Mutational analysis of a nanobody designed against a glutaredoxin

Target, glutaredoxin from Carboxydocella: MDKKFKITVYSKENCCLCDKAKAIIDRVKRYWELEVEEVDITMDPQLFELYKEKIPVVAIDGEPIFFGKISELWLKRELARRGE

Starting nanobody, numbered sequentially along the chain: QVQLQESGGGLVQAGGSLRLSCAASGGTSSFAPMAWFRQAPGKAREFAAGINWAFGTTDYEDSVKGRFTISRDNAKNTMYLQMNSLKPEDTAVYYCAAGPPNYLRLSRRPSYYDYWGKGTQVTVSS

Predicted structure:
Amino acid sequence: MDKKFKITVYSKENCCLCDKAKAIIDRVKRYWELEVEEVDITMDPQLFELYKEKIPVVAIDGEPIFFGKISELWLKRELARRGE
Amino acid sequence: QVQLQESGGGLVQAGGSLRLSCAASGGTSSFAPMAWFRQAPGKAREFAAGINWAFGTTDYEDSVKGRFTISRDNAKNTMYLQMNSLKPEDTAVYYCAAGPPNYLRLSRRPSYYDYWGKGTQVTVSS
């Protein structure tokens, strides 16, 4: 596996779906080289207004791709397509 | 799960207008991206217009830009395609498509959409 992806997780504390998304991303790290950052949307009023009803929001290389309930299958599919 | 029902197709003279509707039902993820594709006789299914329900962003194939307008009615869970200044080249079966739940990206590729309507015929005579 040759391509490194930047994954940004927009989240907050006490967010069950956010925890599930991070777990999925951790499993996927076994198969792709991922640089993962987490951004707490409550620390930025603009991010809070944009994402407060959609968290977690998962961005790949700066582009928001998934939200809410994250599918491991769809995450793997998206990374594979980007590595072509 | 998600079911898509197109309506509004028909026969129209060149220069005329039609409005297509796509009613979506059966899903809990109303923020999936949605699009209209079209397939002319003997040709591949091609992207016409798309909308991201989550952010209201739109994308149009170059040949329809300025003539077609995609929109939605969240209360009715319905996507619309307003087609103005219709040309014979717009003759095709028009398909409503929806992306997977919880996916934000609009794509012009049919393989990115999991749910499809059965299509509605639009015929533009000269």
């Amino acid at each position: 596996m040759d391509k490194k992806f930047k994954i940004t997780v927009y989240s907050k504390e006490n967010c069950c779906l956010c925890d599930k998304a991070k777990a999925i991303i951790d499993r996927v790290k076994r198969y792709w080289e991922l640089e993962v950052e987490e951004v707490d949307i409550t620390m930025d009023p603009q991010l809070f207004e944009l994402y407060k009803e959609k968290i977690p929001v998962v961005a790949i290389d700066g582009e928001p791709i998934f939200f809410g309930k994250i599918s491991e299958l769809w995450l793997k599919r998206e990374l594979a397509r980007r590595g072509e | 799960q998600v079911q898509l029902q197109e309506s509004g197709g028909g026969l129209v003279q060149a220069g005329g207008s039609l409005r297509l509707s796509c009613a979506a039902s059966g899903g809990t993820s109303s923020f999936a991206p949605m699009a209209w594709f079209r397939q002319a006789p003997g040709k591949a299914r091609e992207f016409a217009a798309g909308i991201n329900w989550a952010f209201g962003t739109t994308d149009y194939e170059d040949s329809v830009k300025g003539r077609f307008t995609i929109s939605r009615d969240n209360a009715k869970n319905t996507m619309y395609l307003q087609m103005n200044s219709l040309k014979p080249e717009d003759t095709a079966v028009y398909y409503c498509a929806a992306g997977p739940p919880n996916y934000l990206r609009l794509s012009r590729r049919p393989s990115y959409y999991d749910y499809w309507g059965k299509g509605t015929q639009v015929t533009v005579s000269s």

All structures and effects on binding reported here are estimates from a structure prediction model, and none was measured.

(1) The P100→T change seemed to hurt predicted binding relative to the starting design, which served as the first reference. P100, in the binder's CDR3 loop, rested against W74 on a target helix, and threonine kept that contact. Elsewhere, binder Y103 gained packing against target E78, and binder N102 lost contact with target K69. Proline restricts the backbone and offers a nonpolar ring, so the more flexible, more polar threonine may have presented the loop less well.

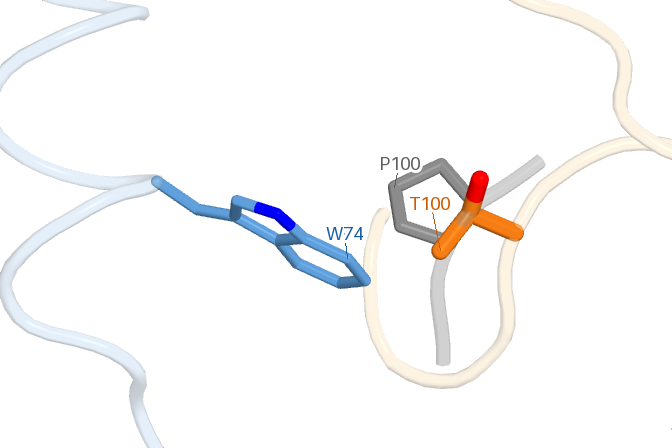
P100→T beside target W74, with the old side chain in gray, the new one in orange and target residues in blue. Only one of the repeated predictions is pictured each time, with dashes for its possible hydrogen bonds; the text goes by what most predictions agree on, which may be fewer bonds.

(2) The verdict on R109→E was essentially unchanged predicted binding, and the change was not kept. Neither side chain at this CDR3 position held a persistent contact with the target, which probably explains why a charge reversal was tolerated. Binder F55, in CDR2, shifted from target K54 to P64, binder D114 lost contact with target W74, and binder R105 came near the similarly charged target R81.

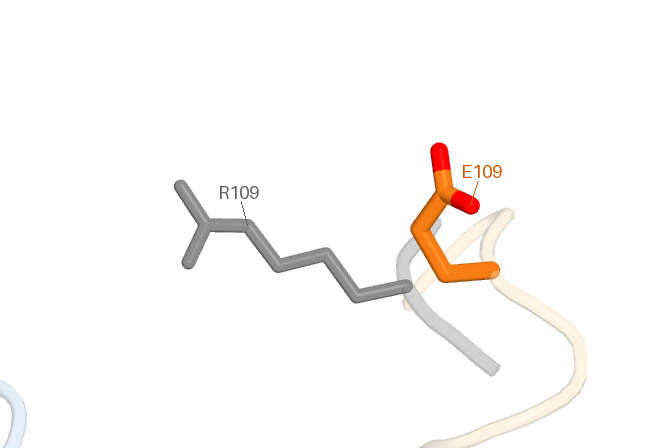
R109→E, with no target residue close enough to be drawn.

(3) The P100→S mutant was compared with the reference, and its predicted binding was judged worse. The complex could no longer be modelled with confidence, so no contacts could be assigned to serine. Like threonine, serine lacks the ring that proline laid against target W74, and the loss of both rigidity and nonpolar surface was a plausible cause.

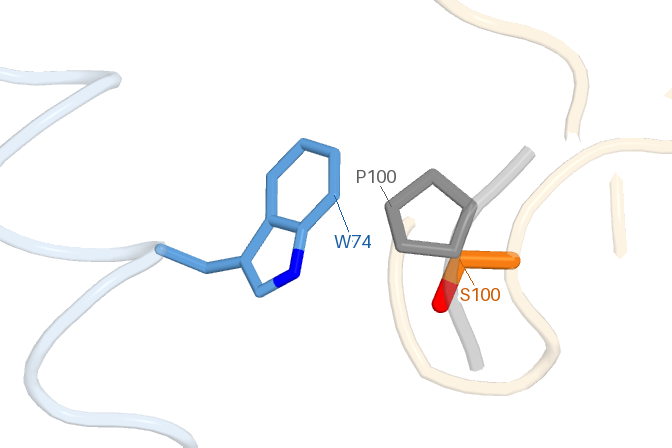
P100→S beside target W74.

(4) Together, the P100→L and Y112→T changes seemed to hurt predicted binding severely. In the reference, binder P100 met target W74, while binder Y112, later in CDR3, lay against R81 on the same target helix. The mutant had no reliable bound arrangement. Two ring-shaped side chains had been replaced at once, and this mutant could not show which loss mattered more.

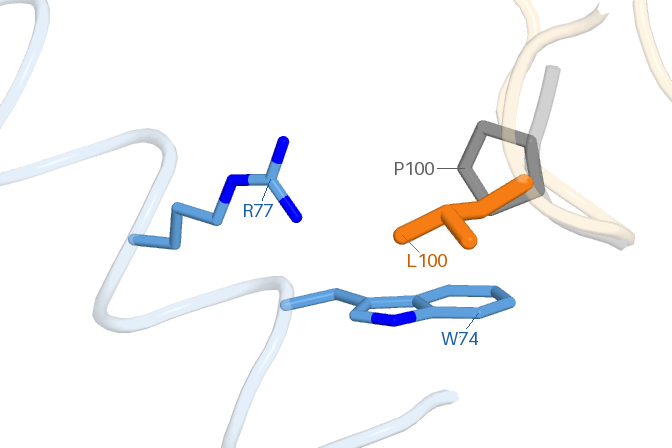
P100→L with target W74 and R77.

(5) The verdict on P100→I with S111→W was reduced predicted binding. The backbone of binder S111, in CDR3, had formed hydrogen bonds with target R77 and R81, but the mutant's placement was too uncertain to tell whether they survived. Isoleucine could have disturbed the fit of the loop at target W74, or the bulky tryptophan could have crowded the arginines. The two effects were not separable.

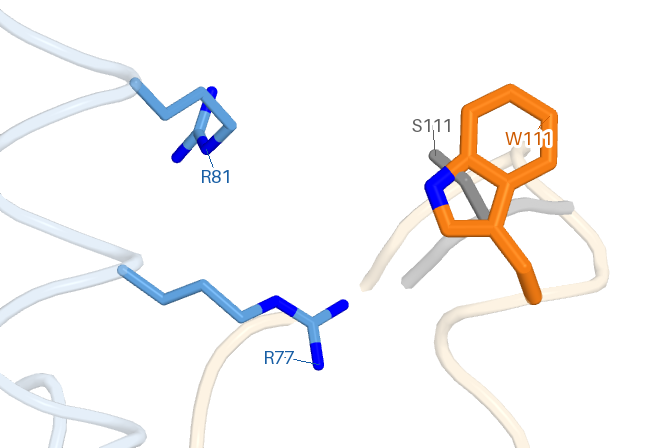
S111→W with target R77 and R81.

(6) The S111→N mutant was set against the reference, and its predicted binding was judged equivalent. Asparagine retained the backbone hydrogen bond to target R77 and lost the one to R81. Because this position engaged the target through its main chain, exchanging one small polar side chain for another presumably mattered little. Serine was retained.

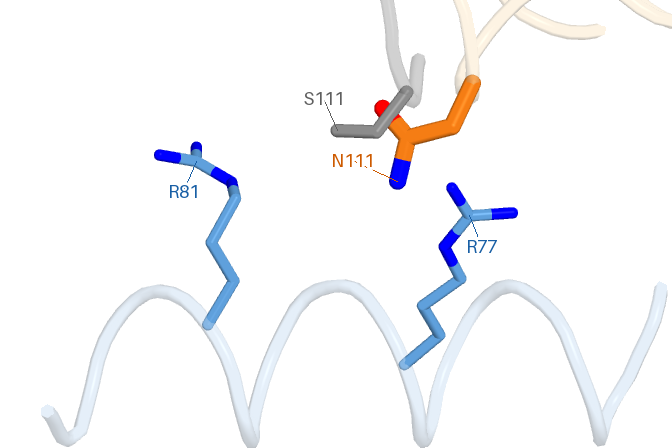
S111→N with target R77 and R81.

(7) The Y112→K change seemed to do considerable harm to predicted binding. Tyrosine had lain against target R81, and with lysine the model found no dependable placement for the binder. An aromatic ring suits the long, flat-ended side chain of arginine. Lysine removed that surface and introduced a positive charge near target R77 and R81, either of which could have accounted for the loss.

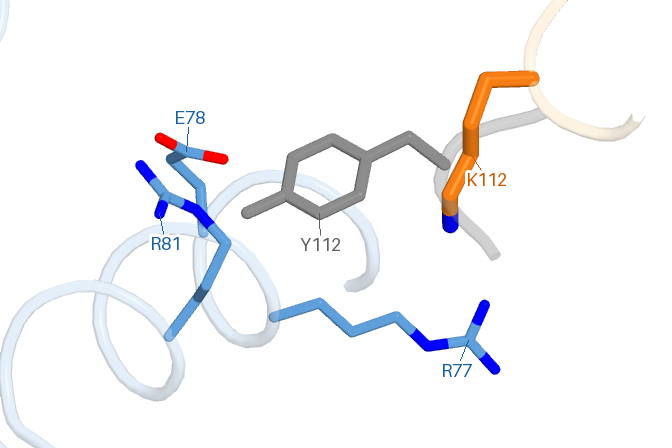
Y112→K with target R77, E78 and R81.

(8) The verdict on N102→Q was sharply reduced predicted binding. Binder N102, in CDR3, had shared a main-chain hydrogen bond with F67 on a target strand, made a further hydrogen bond to the backbone of that residue, and touched both F67 and K69. The glutamine mutant gave no trustworthy complex. Since glutamine carries the same amide on a chain one carbon longer, the result suggested a tight geometric requirement.

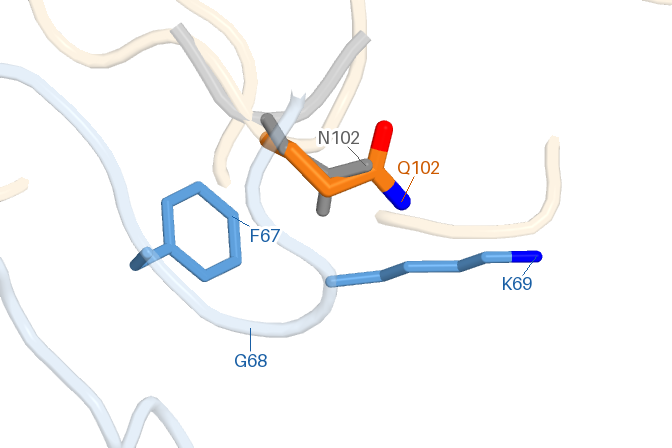
N102→Q with target F67, G68 and K69.

(9) The Y103→M mutant was compared with the reference, and its predicted binding was judged about equal. Tyrosine, in CDR3, had contacted target I65 and F66 and hydrogen-bonded to E78, whereas methionine contacted only F66. Binder N102 also lost its packing against target F67, binder R105 lost its salt bridge to target E63 and approached R81, and binder F55 moved from target K54 to P64. These losses had surprisingly little effect, so hydrophobic cover of F66 may have been the main requirement here. Tyrosine was retained.

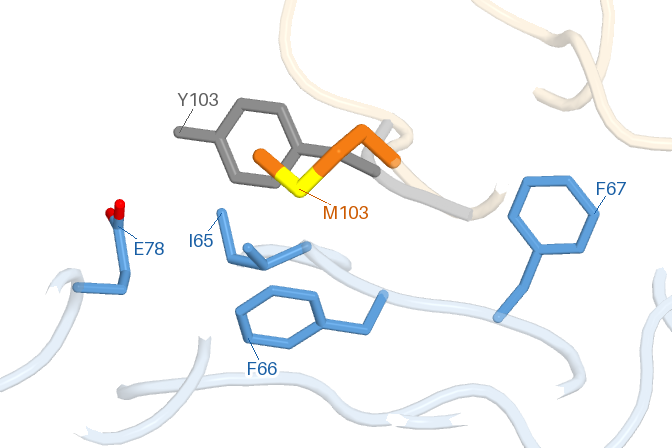
Y103→M with target I65, F66, F67 and E78.

(10) The paired N102→L and Y112→E changes seemed to hurt predicted binding badly, and the complex could not be reliably modelled. Leucine removed the amide beside target F67, while glutamate removed the ring beside target R81. A negative charge might have suited that arginine, but any benefit was not enough to rescue the pair, and neither change could be blamed individually.

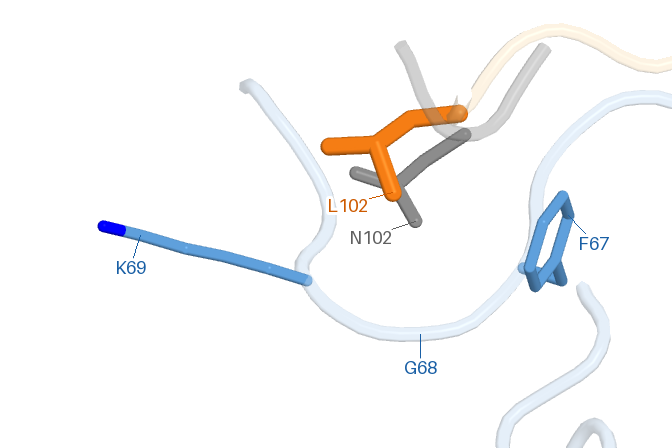
N102→L with target F67, G68 and K69.

(11) The verdict on P100→L alone was greatly reduced predicted binding. The proline contact with target W74 gave way to an uncertain placement of the binder, showing that this change was sufficient for a loss as severe as that of mutant 4. Polar and hydrophobic replacements had now both fared worse, which pointed to the compact shape or backbone constraint of proline as the likely requirement.

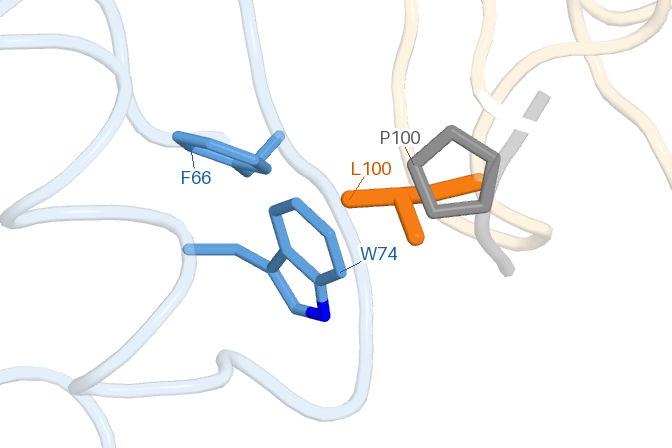
P100→L with target F66 and W74.

(12) The N102→V mutant was set against the reference, and its predicted binding was judged worse. No bound arrangement was well supported, so the fate of the hydrogen bonds to target F67 was unknown. Valine has no amide and branches next to the backbone, and it may have fitted poorly where the two main chains approached closely.

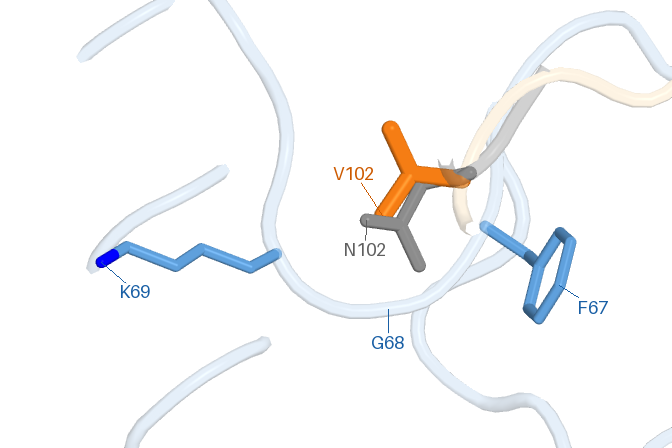
N102→V with target F67, G68 and K69.

(13) The N102→G and Y112→I changes together seemed to hurt predicted binding, again leaving the binder's position unresolved. Glycine removed the side chain that had met target F67 and K69 and probably loosened the loop. Isoleucine offered target R81 a nonpolar surface but no aromatic face. Their separate contributions were unknown.

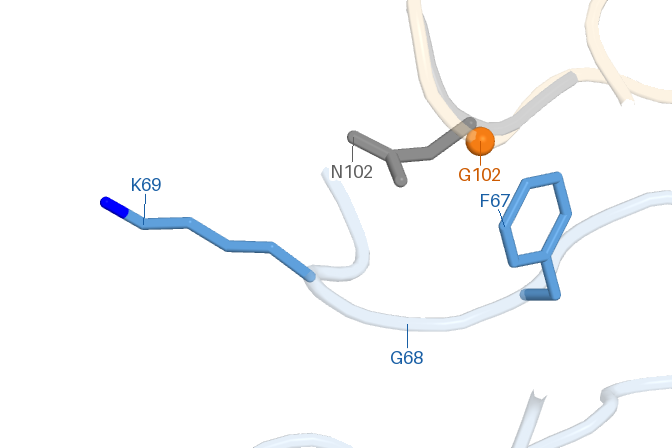
N102→G with target F67, G68 and K69.

(14) The verdict on A32→N was improved predicted binding, and this mutant became the reference. Neither alanine nor asparagine at this CDR1 position contacted the target consistently. Binder Y103 gained packing against target E78, while binder N102 lost its contact with target K69 and its additional hydrogen bond to F67, keeping the one between the main chains. The contacts did not explain the gain, since the same E78 and K69 shifts had accompanied a loss in mutant 1. An indirect effect on loop shape was possible.

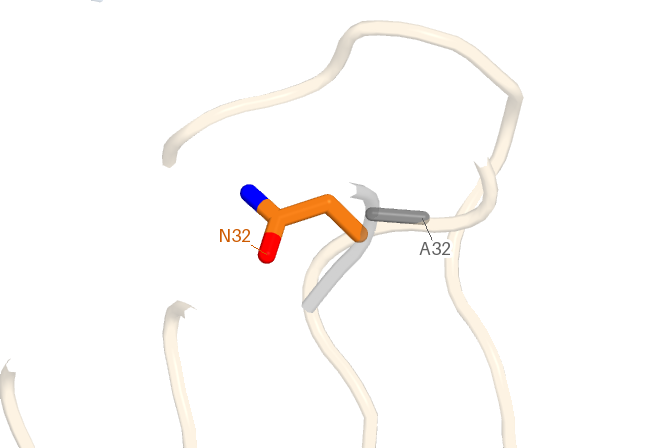
A32→N, with no target residue close enough to be drawn.

(15) The mutant combining R105→K and Y115→W was compared with the new reference, and its predicted binding was judged better. Both CDR3 changes were carried forward. Arginine had formed salt bridges with target E63 and E78 and touched I65. Lysine lost these contacts but stayed near the positive charge of target R82. At position 115, tyrosine had made no lasting contact, whereas the larger tryptophan just grazed target W74. The contacts offered little explanation for the gain, and neither change could be credited alone.

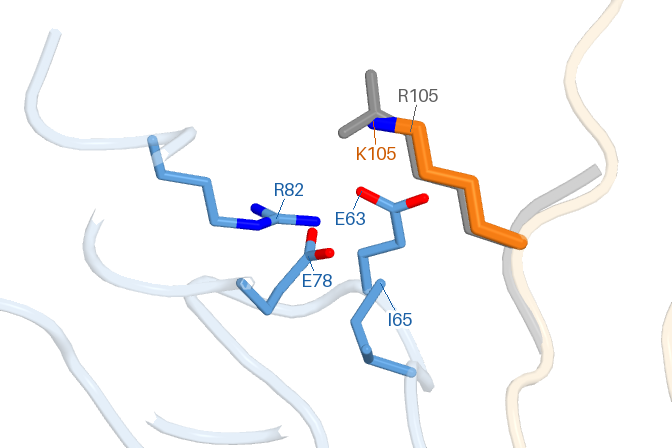
R105→K with target E63, I65, E78 and R82.

(16) The S111→D change seemed to do little to predicted binding and was not adopted. In this reference, the serine backbone was hydrogen-bonded only to target R81, and aspartate preserved that bond. Although a negative charge might have complemented the arginine, no salt bridge appeared. As with asparagine, the result was consistent with a position that acted mainly through its backbone.

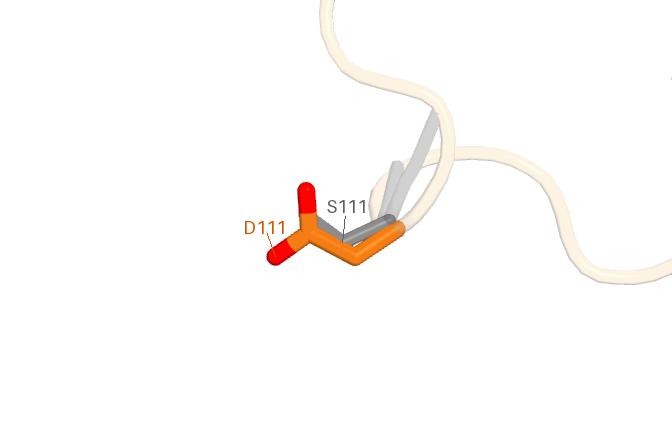
S111→D, with no target residue close enough to be drawn.

(17) The verdict on P101→V with N102→R was much reduced predicted binding. In the reference, binder P101 lay against target W74, and N102 remained paired with target F67. The mutant could not be placed with any certainty. Valine removed a backbone constraint from CDR3, and arginine put a long, positive side chain near target K69. Either could have disrupted the loop.

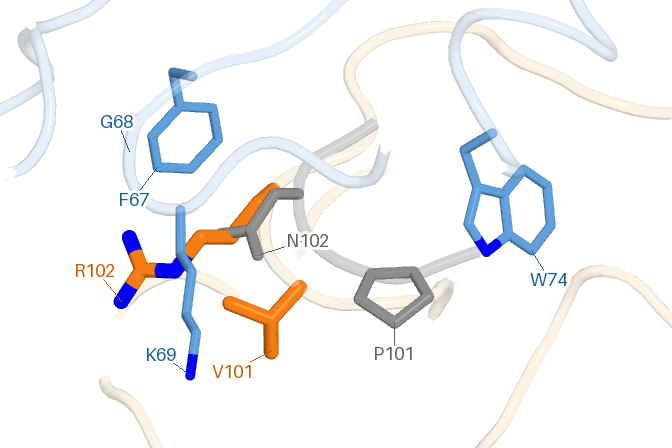
P101→V and N102→R with target F67, G68, K69 and W74.

(18) The P33→V mutant was set against the reference, and its predicted binding was judged better, making it the new reference. Neither residue at this CDR1 position made a sustained contact with the target. However, the adjacent binder N32 now reached target F67, and binder K105 formed a salt bridge with target E63. Removing the proline may have let CDR1 settle closer to the target, in contrast to position 100, where proline was itself a contact residue.

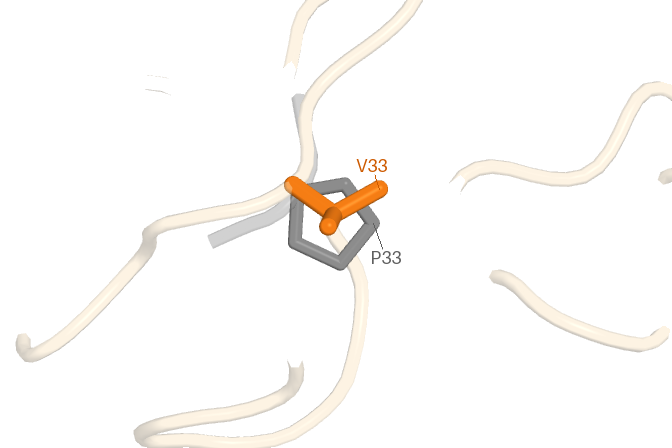
P33→V, with no target residue close enough to be drawn.

(19) The N102→D change seemed to hurt predicted binding severely and was not kept. Asparagine had rested against target F67 and shared a main-chain hydrogen bond with it, whereas the aspartate mutant yielded no credible complex. Aspartate is nearly the same size, but it is charged and its side chain cannot donate a hydrogen bond. Together with the glutamine and valine results, this suggested that both the length and the neutral amide of asparagine mattered, possibly for shaping the loop as well as for meeting the target.

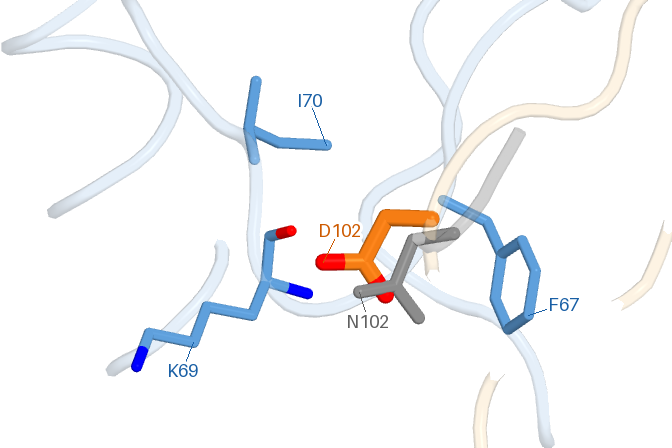
N102→D with target F67, K69 and I70.

The best design was mutant 18, which carried A32→N, P33→V, R105→K and Y115→W. Its predicted binding was far better than that of the starting design, and its interface was modelled with confidence.

Final nanobody: QVQLQESGGGLVQAGGSLRLSCAASGGTSSFNVMAWFRQAPGKAREFAAGINWAFGTTDYEDSVKGRFTISRDNAKNTMYLQMNSLKPEDTAVYYCAAGPPNYLKLSRRPSYYDWWGKGTQVTVSS

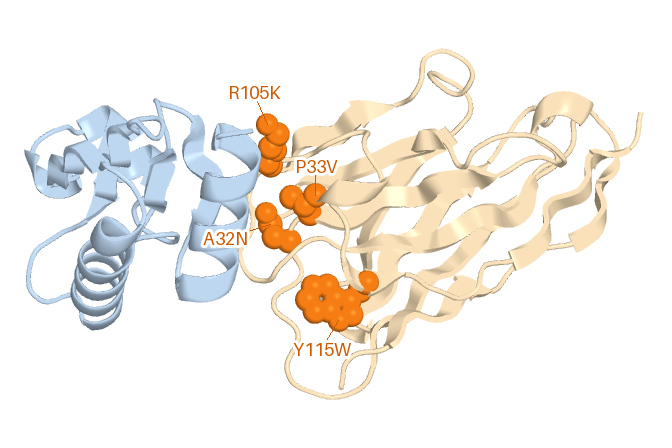
The final complex, with the target in pale blue, the binder in pale orange and the side chains that differ from the start as orange spheres.

Overall, the predictions favored a CDR3 lying along the target strand that carries I65 to F67. Binder N102 and L104 formed main-chain hydrogen bonds with target F67 and I65, respectively, and L104, which was never varied, covered target P64 to F67. Position 102 favored asparagine, as longer, branched and acidic replacements all fared worse. Position 103 accepted tyrosine or methionine, suggesting a need for a large hydrophobic side chain against target F66.

On the neighboring target helix, W74 was met by binder P100, P101, D114 and W115, with proline preferred over every alternative tried at position 100. Target R81 was best served by the aromatic binder Y112, while position 111 bonded through its backbone and tolerated small polar or acidic residues. Binder K105 and D114 formed salt bridges with target E63 and R77, although the value of neither was isolated. Outside CDR3, binder A54 and F55 contacted target K54, with A54 also reaching F67 and F55 reaching L50 and Y51.

The predictions argued against replacing binder P100 or N102 and against a positive charge at position 112. They favored preserving that core and adjusting its surroundings, particularly CDR1, where asparagine at position 32 and valine at position 33 each improved predicted binding.